The target was human Cadherin-11 (cadherin domain): PQSVYQMSVSEAAVPGEEVGRVKAKDPDIGENGLVTYNIVDGDGMESFEITTDYETQEGVIKLKKPVDFETKRAYSLKVEAANVHIDPKFISNGPFKDTVTVKISVEDADEPPMF

The starting binder was a nanobody, numbered sequentially along its chain, as was the target: QVQLQESGGGLVAAGGSLRLSCAASGNTSGVGGMGWYRQAPGKERELVASIIINGRTNYADSVKGRFTISRDNAKNTVYLAMASLKPEDTAVYYCAALRILREPGSGNRDIPSYYWGQGTQVTVSS

All structures and effects described here were predicted, and none came from measurement.

## Variant 1

Ile53Leu and Arg56Thr in the binder's CDR2 were combined with Arg109His in CDR3. The starting design had no reliable pose from which to read contacts. Predicted affinity was essentially unchanged, the placement remained uncertain, and the swaps were dropped.

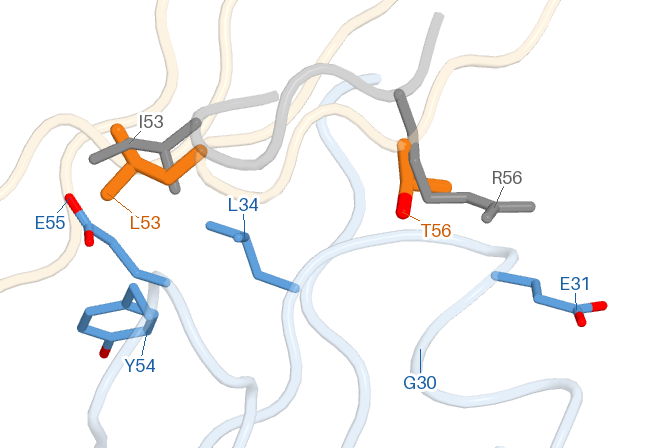
Ile53Leu and Arg56Thr with target Glu31, Leu34, Tyr54 and Glu55 (old side chains gray, new ones orange, target residues blue). Throughout, dashed lines are the polar contacts of just the one model drawn; only those that persist from model to model count as bonds in the text.

## Variant 2

Gly33Glu in CDR1 and Ser106Pro in CDR3 replaced small residues in the still unplaced binder. The calculation favored this variant, which became the parent sequence. In the pose that emerged, Glu33 lay against target Ile86 and hydrogen-bonded to its backbone, while Pro106 rested on target Glu46. Either swap may have helped anchor the binder.

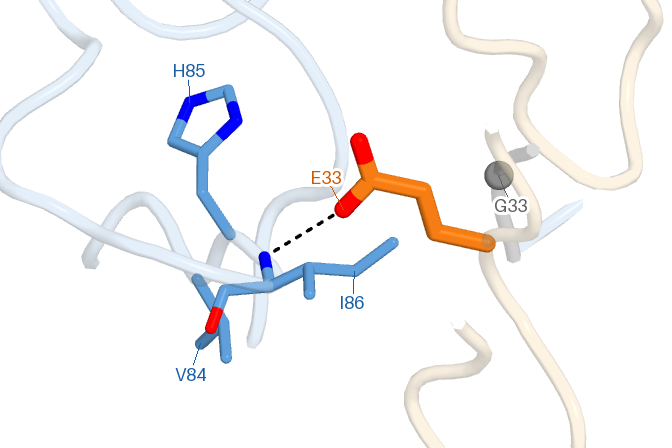
Gly33Glu with target Val84, His85 and Ile86.

## Variant 3

Glu33Leu and Arg102Ser (CDR3) replaced residues that hydrogen-bonded to the backbone of target Ile86 and Ile50, respectively. The variant was expected to be a weaker binder and was discarded. Leu33 touched target Leu34 and Ile86 but could not form a side-chain hydrogen bond, and Ser102 made no lasting contact. Added hydrophobic contact apparently did not compensate for the lost polar anchors.

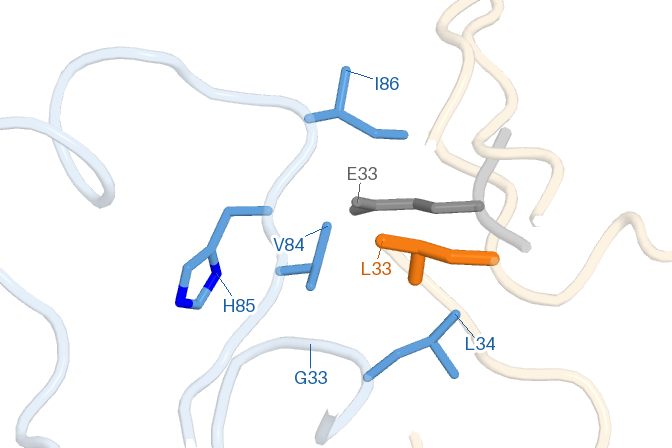
Glu33Leu with target Leu34, His85 and Ile86.

## Variant 4

Glu33Tyr altered the hydrogen-bonding partner of target Ile86, while Gly35Arg (CDR1) and Arg109Trp changed residues that grazed target Ile86 and Asn38, respectively. By the model, binding became far less likely, and the parent sequence stood. No reliable pose survived, possibly because the larger side chains crowded the site around Ile86.

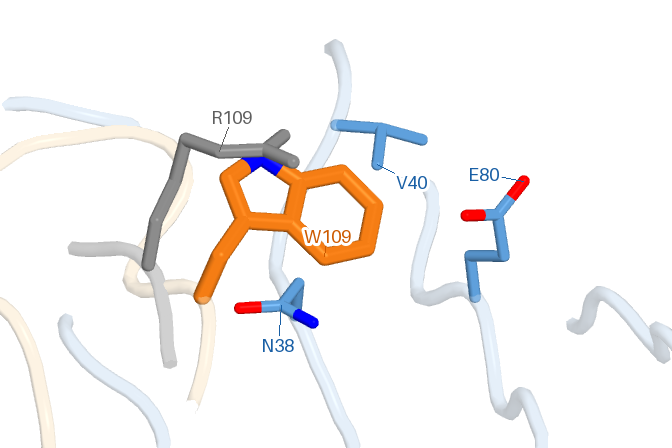
Arg109Trp with target Asn38, Val40 and Glu80.

## Variant 5

Gly32Pro changed a CDR1 residue that brushed target Leu34, and Asn58Trp a CDR2 residue without stable contacts. Predicted affinity increased, and both swaps were carried forward. Pro32 fitted against target Leu34 and Tyr54, and Trp58 against target Phe90. Binder Leu47 and Ile52 gained packing, while binder Tyr37 and Trp116 lost some. The new rings probably helped by covering hydrophobic surface, though their contributions were not separated.

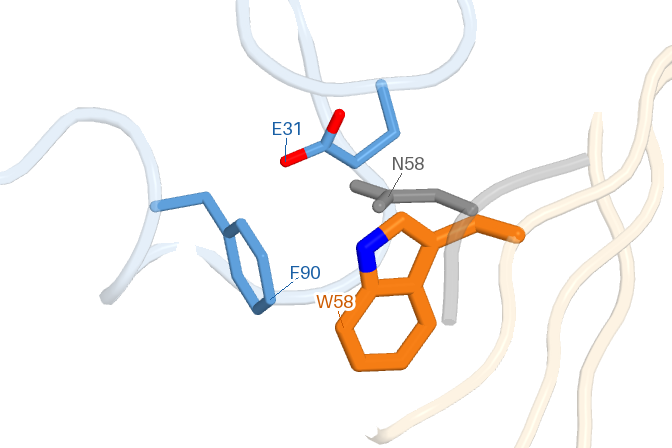
Asn58Trp with target Glu31 and Phe90.

## Variant 6

Pro106Gly and Arg109Asn altered light contacts, the former with target Met45, Glu46 and Lys64, the latter with target Asn38. The calculation showed no clear preference, so the parent sequence stayed. Gly106 still skimmed Lys64, and Asn109 skimmed Asn38, suggesting that neither original side chain contributed much at this stage.

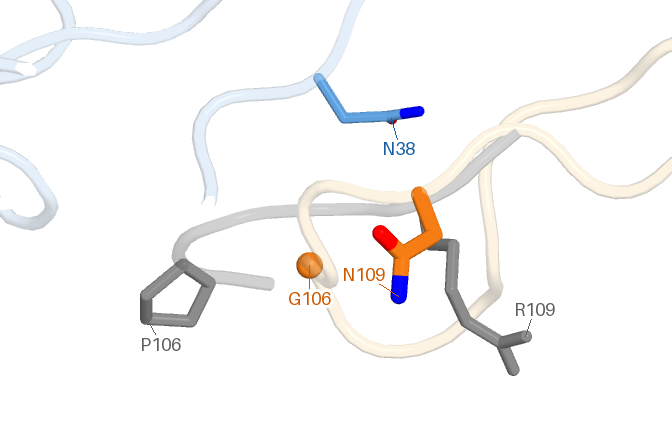
Pro106Gly and Arg109Asn with target Asn38, the old binder overlaid on the new pose.

## Variant 7

Pro32Tyr replaced the ring against target Leu34 and Tyr54, and Met34Phe a CDR1 residue at the edge of target Ile86. The variant was expected to bind about as well and was not adopted. Tyr32 retained only Tyr54, and Phe34 stayed peripheral. New hydrogen bonds from binder Arg56 and Asp110 may have offset lost packing.

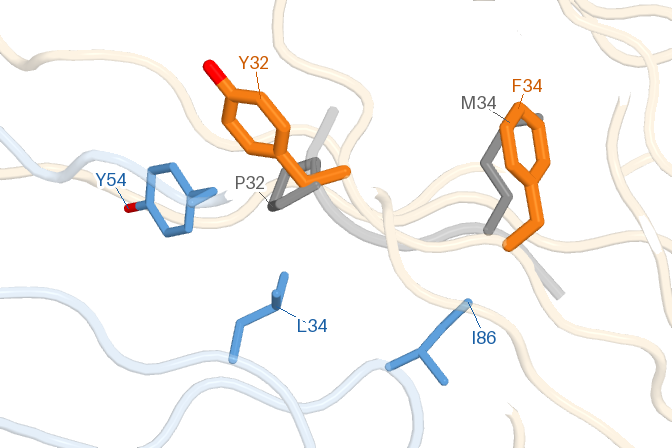
Pro32Tyr and Met34Phe with target Leu34, Tyr54 and Ile86.

## Variant 8

Gly30Asn changed a CDR1 residue with no steady partner. Asn54Gln lengthened a CDR2 residue that lay against target Glu55 and hydrogen-bonded to its backbone. The variant was more likely to bind, by the model, and became the parent sequence. Asn30 brushed target Tyr54, while Gln54 stayed against Glu55 but bonded to the Tyr54 backbone. Binder Arg102 gained a salt bridge with target Glu49, a plausible but indirect source of the improvement.

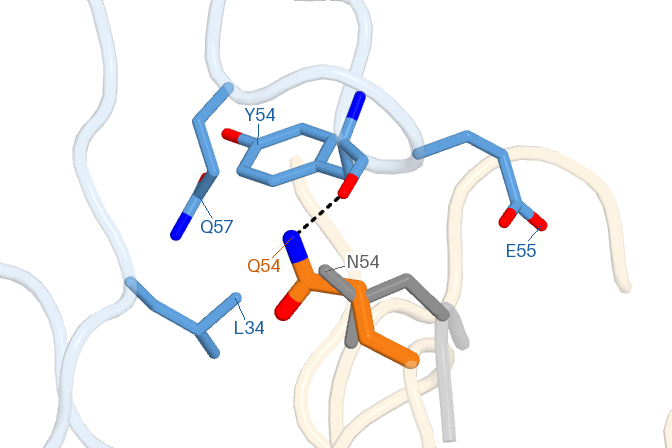
Asn54Gln with target Tyr54, Glu55 and Gln57.

## Variant 9

Arg102Lys replaced the partner of target Glu49 and the Ile50 backbone, and Tyr114Thr removed a CDR3 ring lying on target Ile86 and Pro88. Predicted affinity decreased, and neither swap was kept. Lys102 held the backbone bond and touched target Thr51 but lost the salt bridge. Thr114 bonded to the Ile86 backbone but left Pro88, and binder Leu47 and Trp58 lost hydrophobic contacts. These losses probably outweighed the gains.

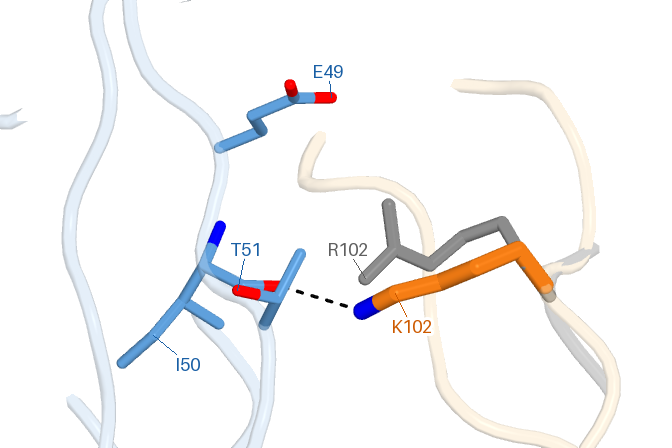
Arg102Lys with target Glu49, Ile50 and Thr51.

## Variant 10

Glu33Gln, Arg56Leu and Leu98Pro (CDR3) were combined. Glu33 had bonded to target Ile86, Arg56 had grazed target Asn32 and Gly33, and Leu98 had covered target Val84, His85 and Ile86. The calculation strongly disfavored the variant, which was discarded. It had no dependable pose. Proline may have distorted the base of CDR3, although losing the charge of Glu33 could also have mattered.

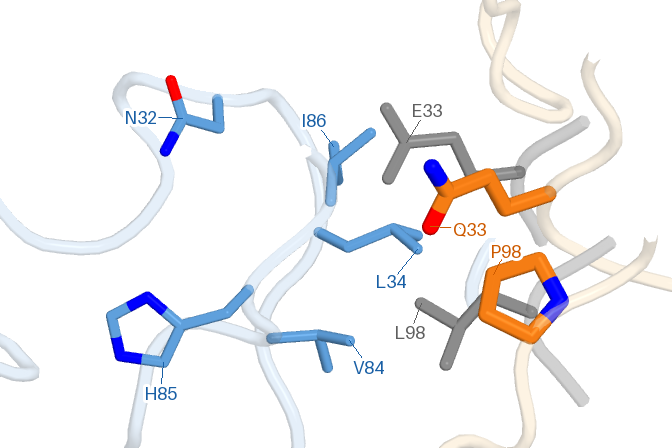
Glu33Gln and Leu98Pro with target Val84, His85 and Ile86.

## Variant 11

Ile53Val and Ala96Ser (CDR3) altered residues lying against target Tyr54 and Glu55 and against target Ile86, respectively. Arg102Tyr replaced the partner of target Glu49 and Ile50. A weaker binder was expected, and the parent sequence remained. Val53 and Ser96 preserved their contacts, but Tyr102 offered only a neutral hydrogen bond to Glu49. Lost charge pairing, or a polar serine beside Ile86, could have been responsible.

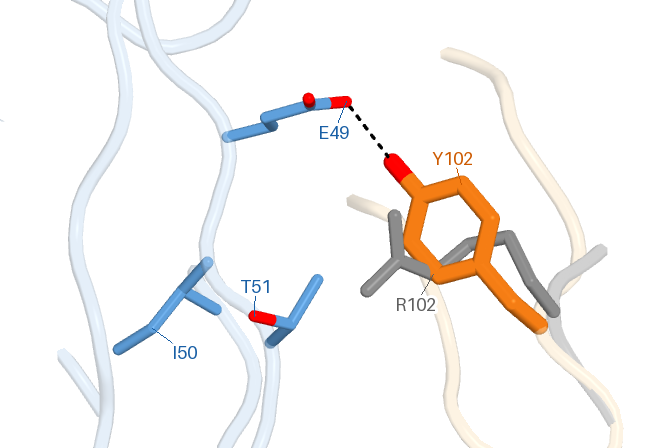
Arg102Tyr with target Glu49, Ile50 and Thr51.

## Variant 12

Asn30Met changed a residue that brushed target Tyr54, and Gly105Trp a CDR3 glycine whose backbone hydrogen-bonded to target Lys64. By the model, the variant was less likely to bind, and it was set aside. Met30 settled against Tyr54, but Trp105 had no stable contact. The loop may have needed glycine's backbone freedom to approach the target.

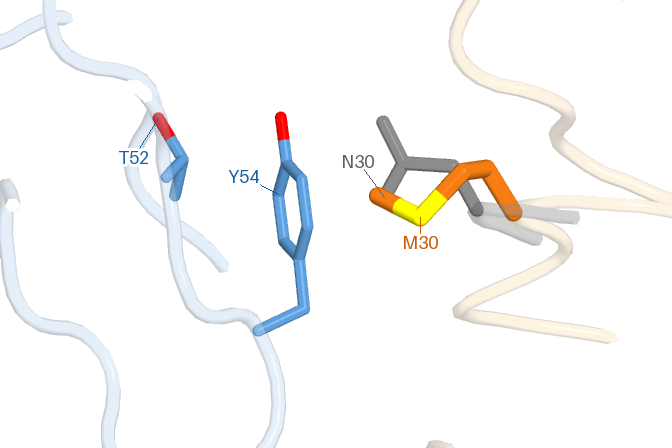
Asn30Met with target Thr52 and Tyr54.

## Variant 13

Gln54Asn restored the starting residue where glutamine had engaged target Glu55 and the Tyr54 backbone. Glu103Arg reversed a CDR3 charge that had no steady partner. Predicted affinity scarcely moved, and the parent sequence was retained. Asn54 only skimmed those target residues, and Arg103 remained unengaged. Glutamine thus seemed dispensable, perhaps because binder Arg56 gained hydrogen bonds to the backbone of target Gly30 and Glu31.

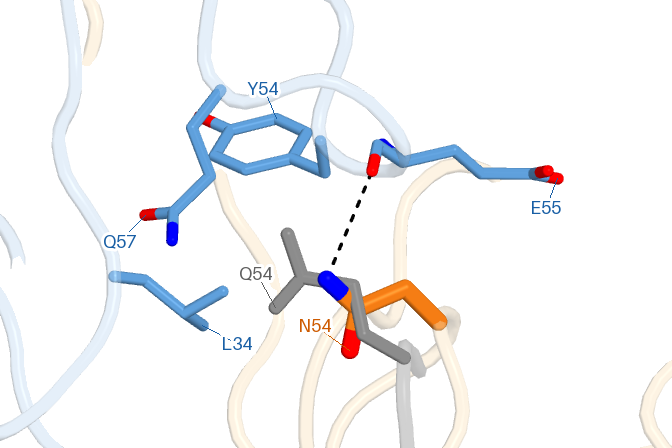
Gln54Asn with target Tyr54, Glu55 and Gln57.

## Variant 14

Arg56Lys, Glu103Asp and Asp110Pro (CDR3) came together. Arg56 had grazed target Asn32 and Gly33, Glu103 had been unengaged, and the Asp110 backbone had hydrogen-bonded to target Asn38. The variant was expected to be a stronger binder and became the parent sequence. Lys56 lay against Asn32, Asp103 stayed free, and Pro110 traded the hydrogen bond for packing on target Thr36 and Asn38. Binder Gly107 gained a backbone-to-backbone bond with target Ile39, while binder Tyr37 lost its bond to target Ile86. Proline may have steadied CDR3 against the strand, but it was not tested alone.

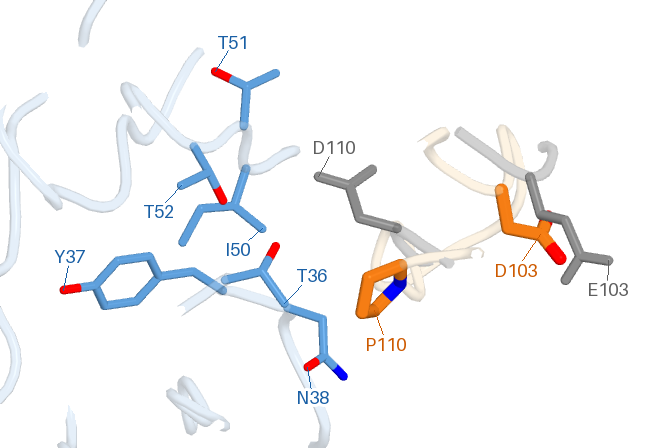
Asp110Pro and Glu103Asp with target Thr36, Tyr37, Asn38 and Ile50.

## Variant 15

Ile52Leu (CDR2), Ala96Ile and Gly105Trp were combined. Ile52 had rested on target Asn32 and Leu34, Ala96 had rested on target Ile86, and Gly105 had skimmed target Lys64. Predicted affinity decreased sharply, and the swaps were dropped. Leu52 and Ile96 kept the same partners, Trp105 found none, and binder Gln54, Lys56 and Ile100 lost packing. Crowding at Ile86 may have compounded the loss of glycine.

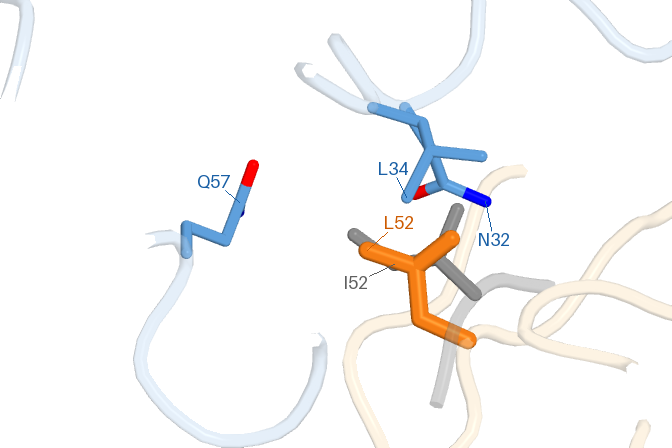
Ile52Leu with target Asn32, Leu34 and Gln57.

## Variant 16

Ile52Asp replaced the side chain on target Asn32 and Leu34, and Pro106Phe the one now on target Met45 and Glu46. The calculation disfavored the pair, leaving the parent sequence in place. Asp52 retained only Leu34, a poor chemical match for a carboxylate. Phe106 made no lasting contact, and binder Gly107 and Asn108 lost their hydrogen bonds to target Ile39 and Ile50, suggesting that the loop had shifted.

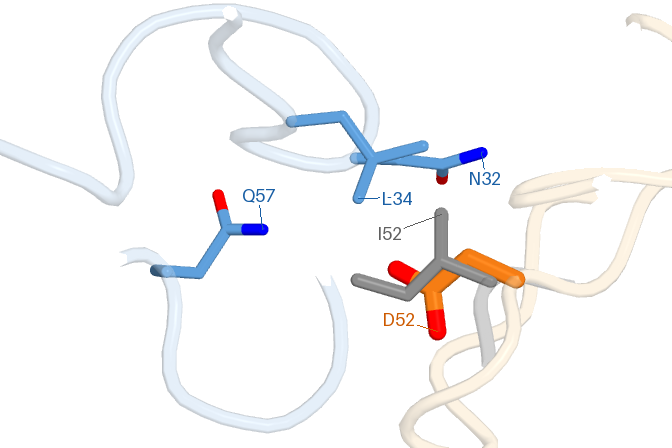
Ile52Asp with target Asn32, Leu34 and Gln57.

## Variant 17

Gly105Tyr changed the residue skimming target Lys64, and Tyr114Trp enlarged the ring on target Ile86 and Pro88. Binding was less likely, by the model, and the variant was not kept. Trp114 held both contacts and bonded to the Ile86 backbone, but Tyr105 was unengaged. Binder Ala96, Leu98 and Pro106 lost packing, consistent with a displaced CDR3.

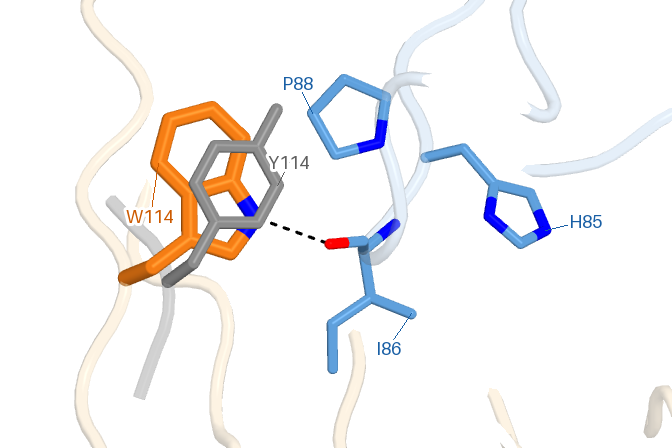
Tyr114Trp with target His85, Ile86 and Pro88.

## Variant 18

Pro32Thr replaced the ring on target Leu34 and Tyr54, and Gly105Asp the glycine beside target Lys64. The variant was expected to be a much weaker binder and was discarded. Thr32 kept both partners, Asp105 had none, and binder Ala96, Leu98 and Pro106 again lost packing. This recurrence pointed to the loss of glycine, whatever replaced it, though the contacts did not explain the size of the drop.

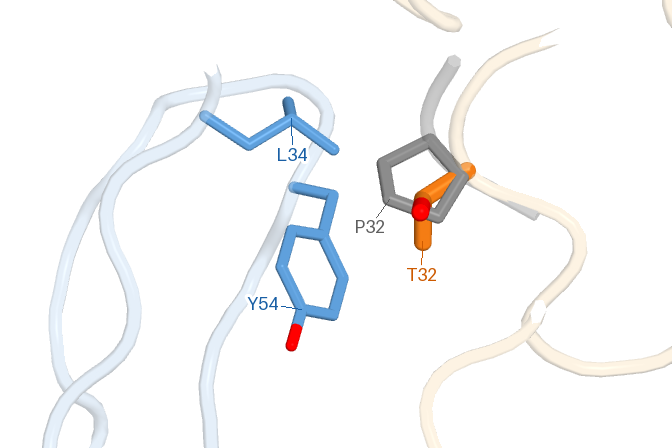
Pro32Thr with target Leu34 and Tyr54.

## Overall design and target preferences

Variant 14 was the best overall and was far more likely to bind than the start, by the model, with a moderately confident interface.

Its sequence was: QVQLQESGGGLVAAGGSLRLSCAASGNTSNVPEMGWYRQAPGKERELVASIIIQGKTWYADSVKGRFTISRDNAKNTVYLAMASLKPEDTAVYYCAALRILRDPGPGNRPIPSYYWGQGTQVTVSS

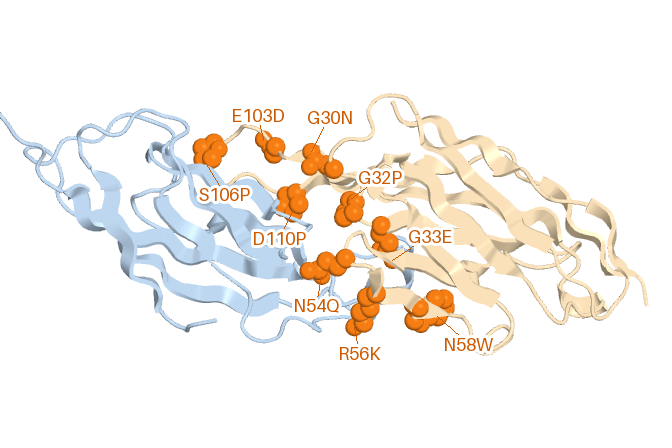
The final complex, with the target pale blue, the binder pale orange and side chains differing from the start as orange spheres.

The predictions favored enclosing the target's Ile86 loop and neighboring Pro88 and Phe90 with hydrophobic and aromatic side chains: binder Leu47, Trp58, Ala96, Leu98 and Tyr114. Binder Glu33 supplied hydrogen bonds to target Asn32 and the Ile86 backbone. The surface around target Leu34 and Tyr54 suited nonpolar binder residues (Pro32, Ile52, Ile53 and Ile100), with polar Gln54 and Lys56 alongside. Along the target's strands, the calculation favored a CDR3 with glycine at 105, Pro110 against target Thr36 and Asn38, and hydrogen bonds from Gly107 and Asn108 to the backbone of target Ile39 and Ile50. Arginine was preferred at binder position 102, although its salt bridge was not evident in the final model.

Replacing binder Glu33, Ile52, Arg102, Gly105 or Tyr114 always accompanied lower predicted affinity, and proline at 98 or added bulk at 35 or 96 accompanied large predicted losses. Because these swaps never came alone, the predictions favored avoiding them without establishing the cost of each.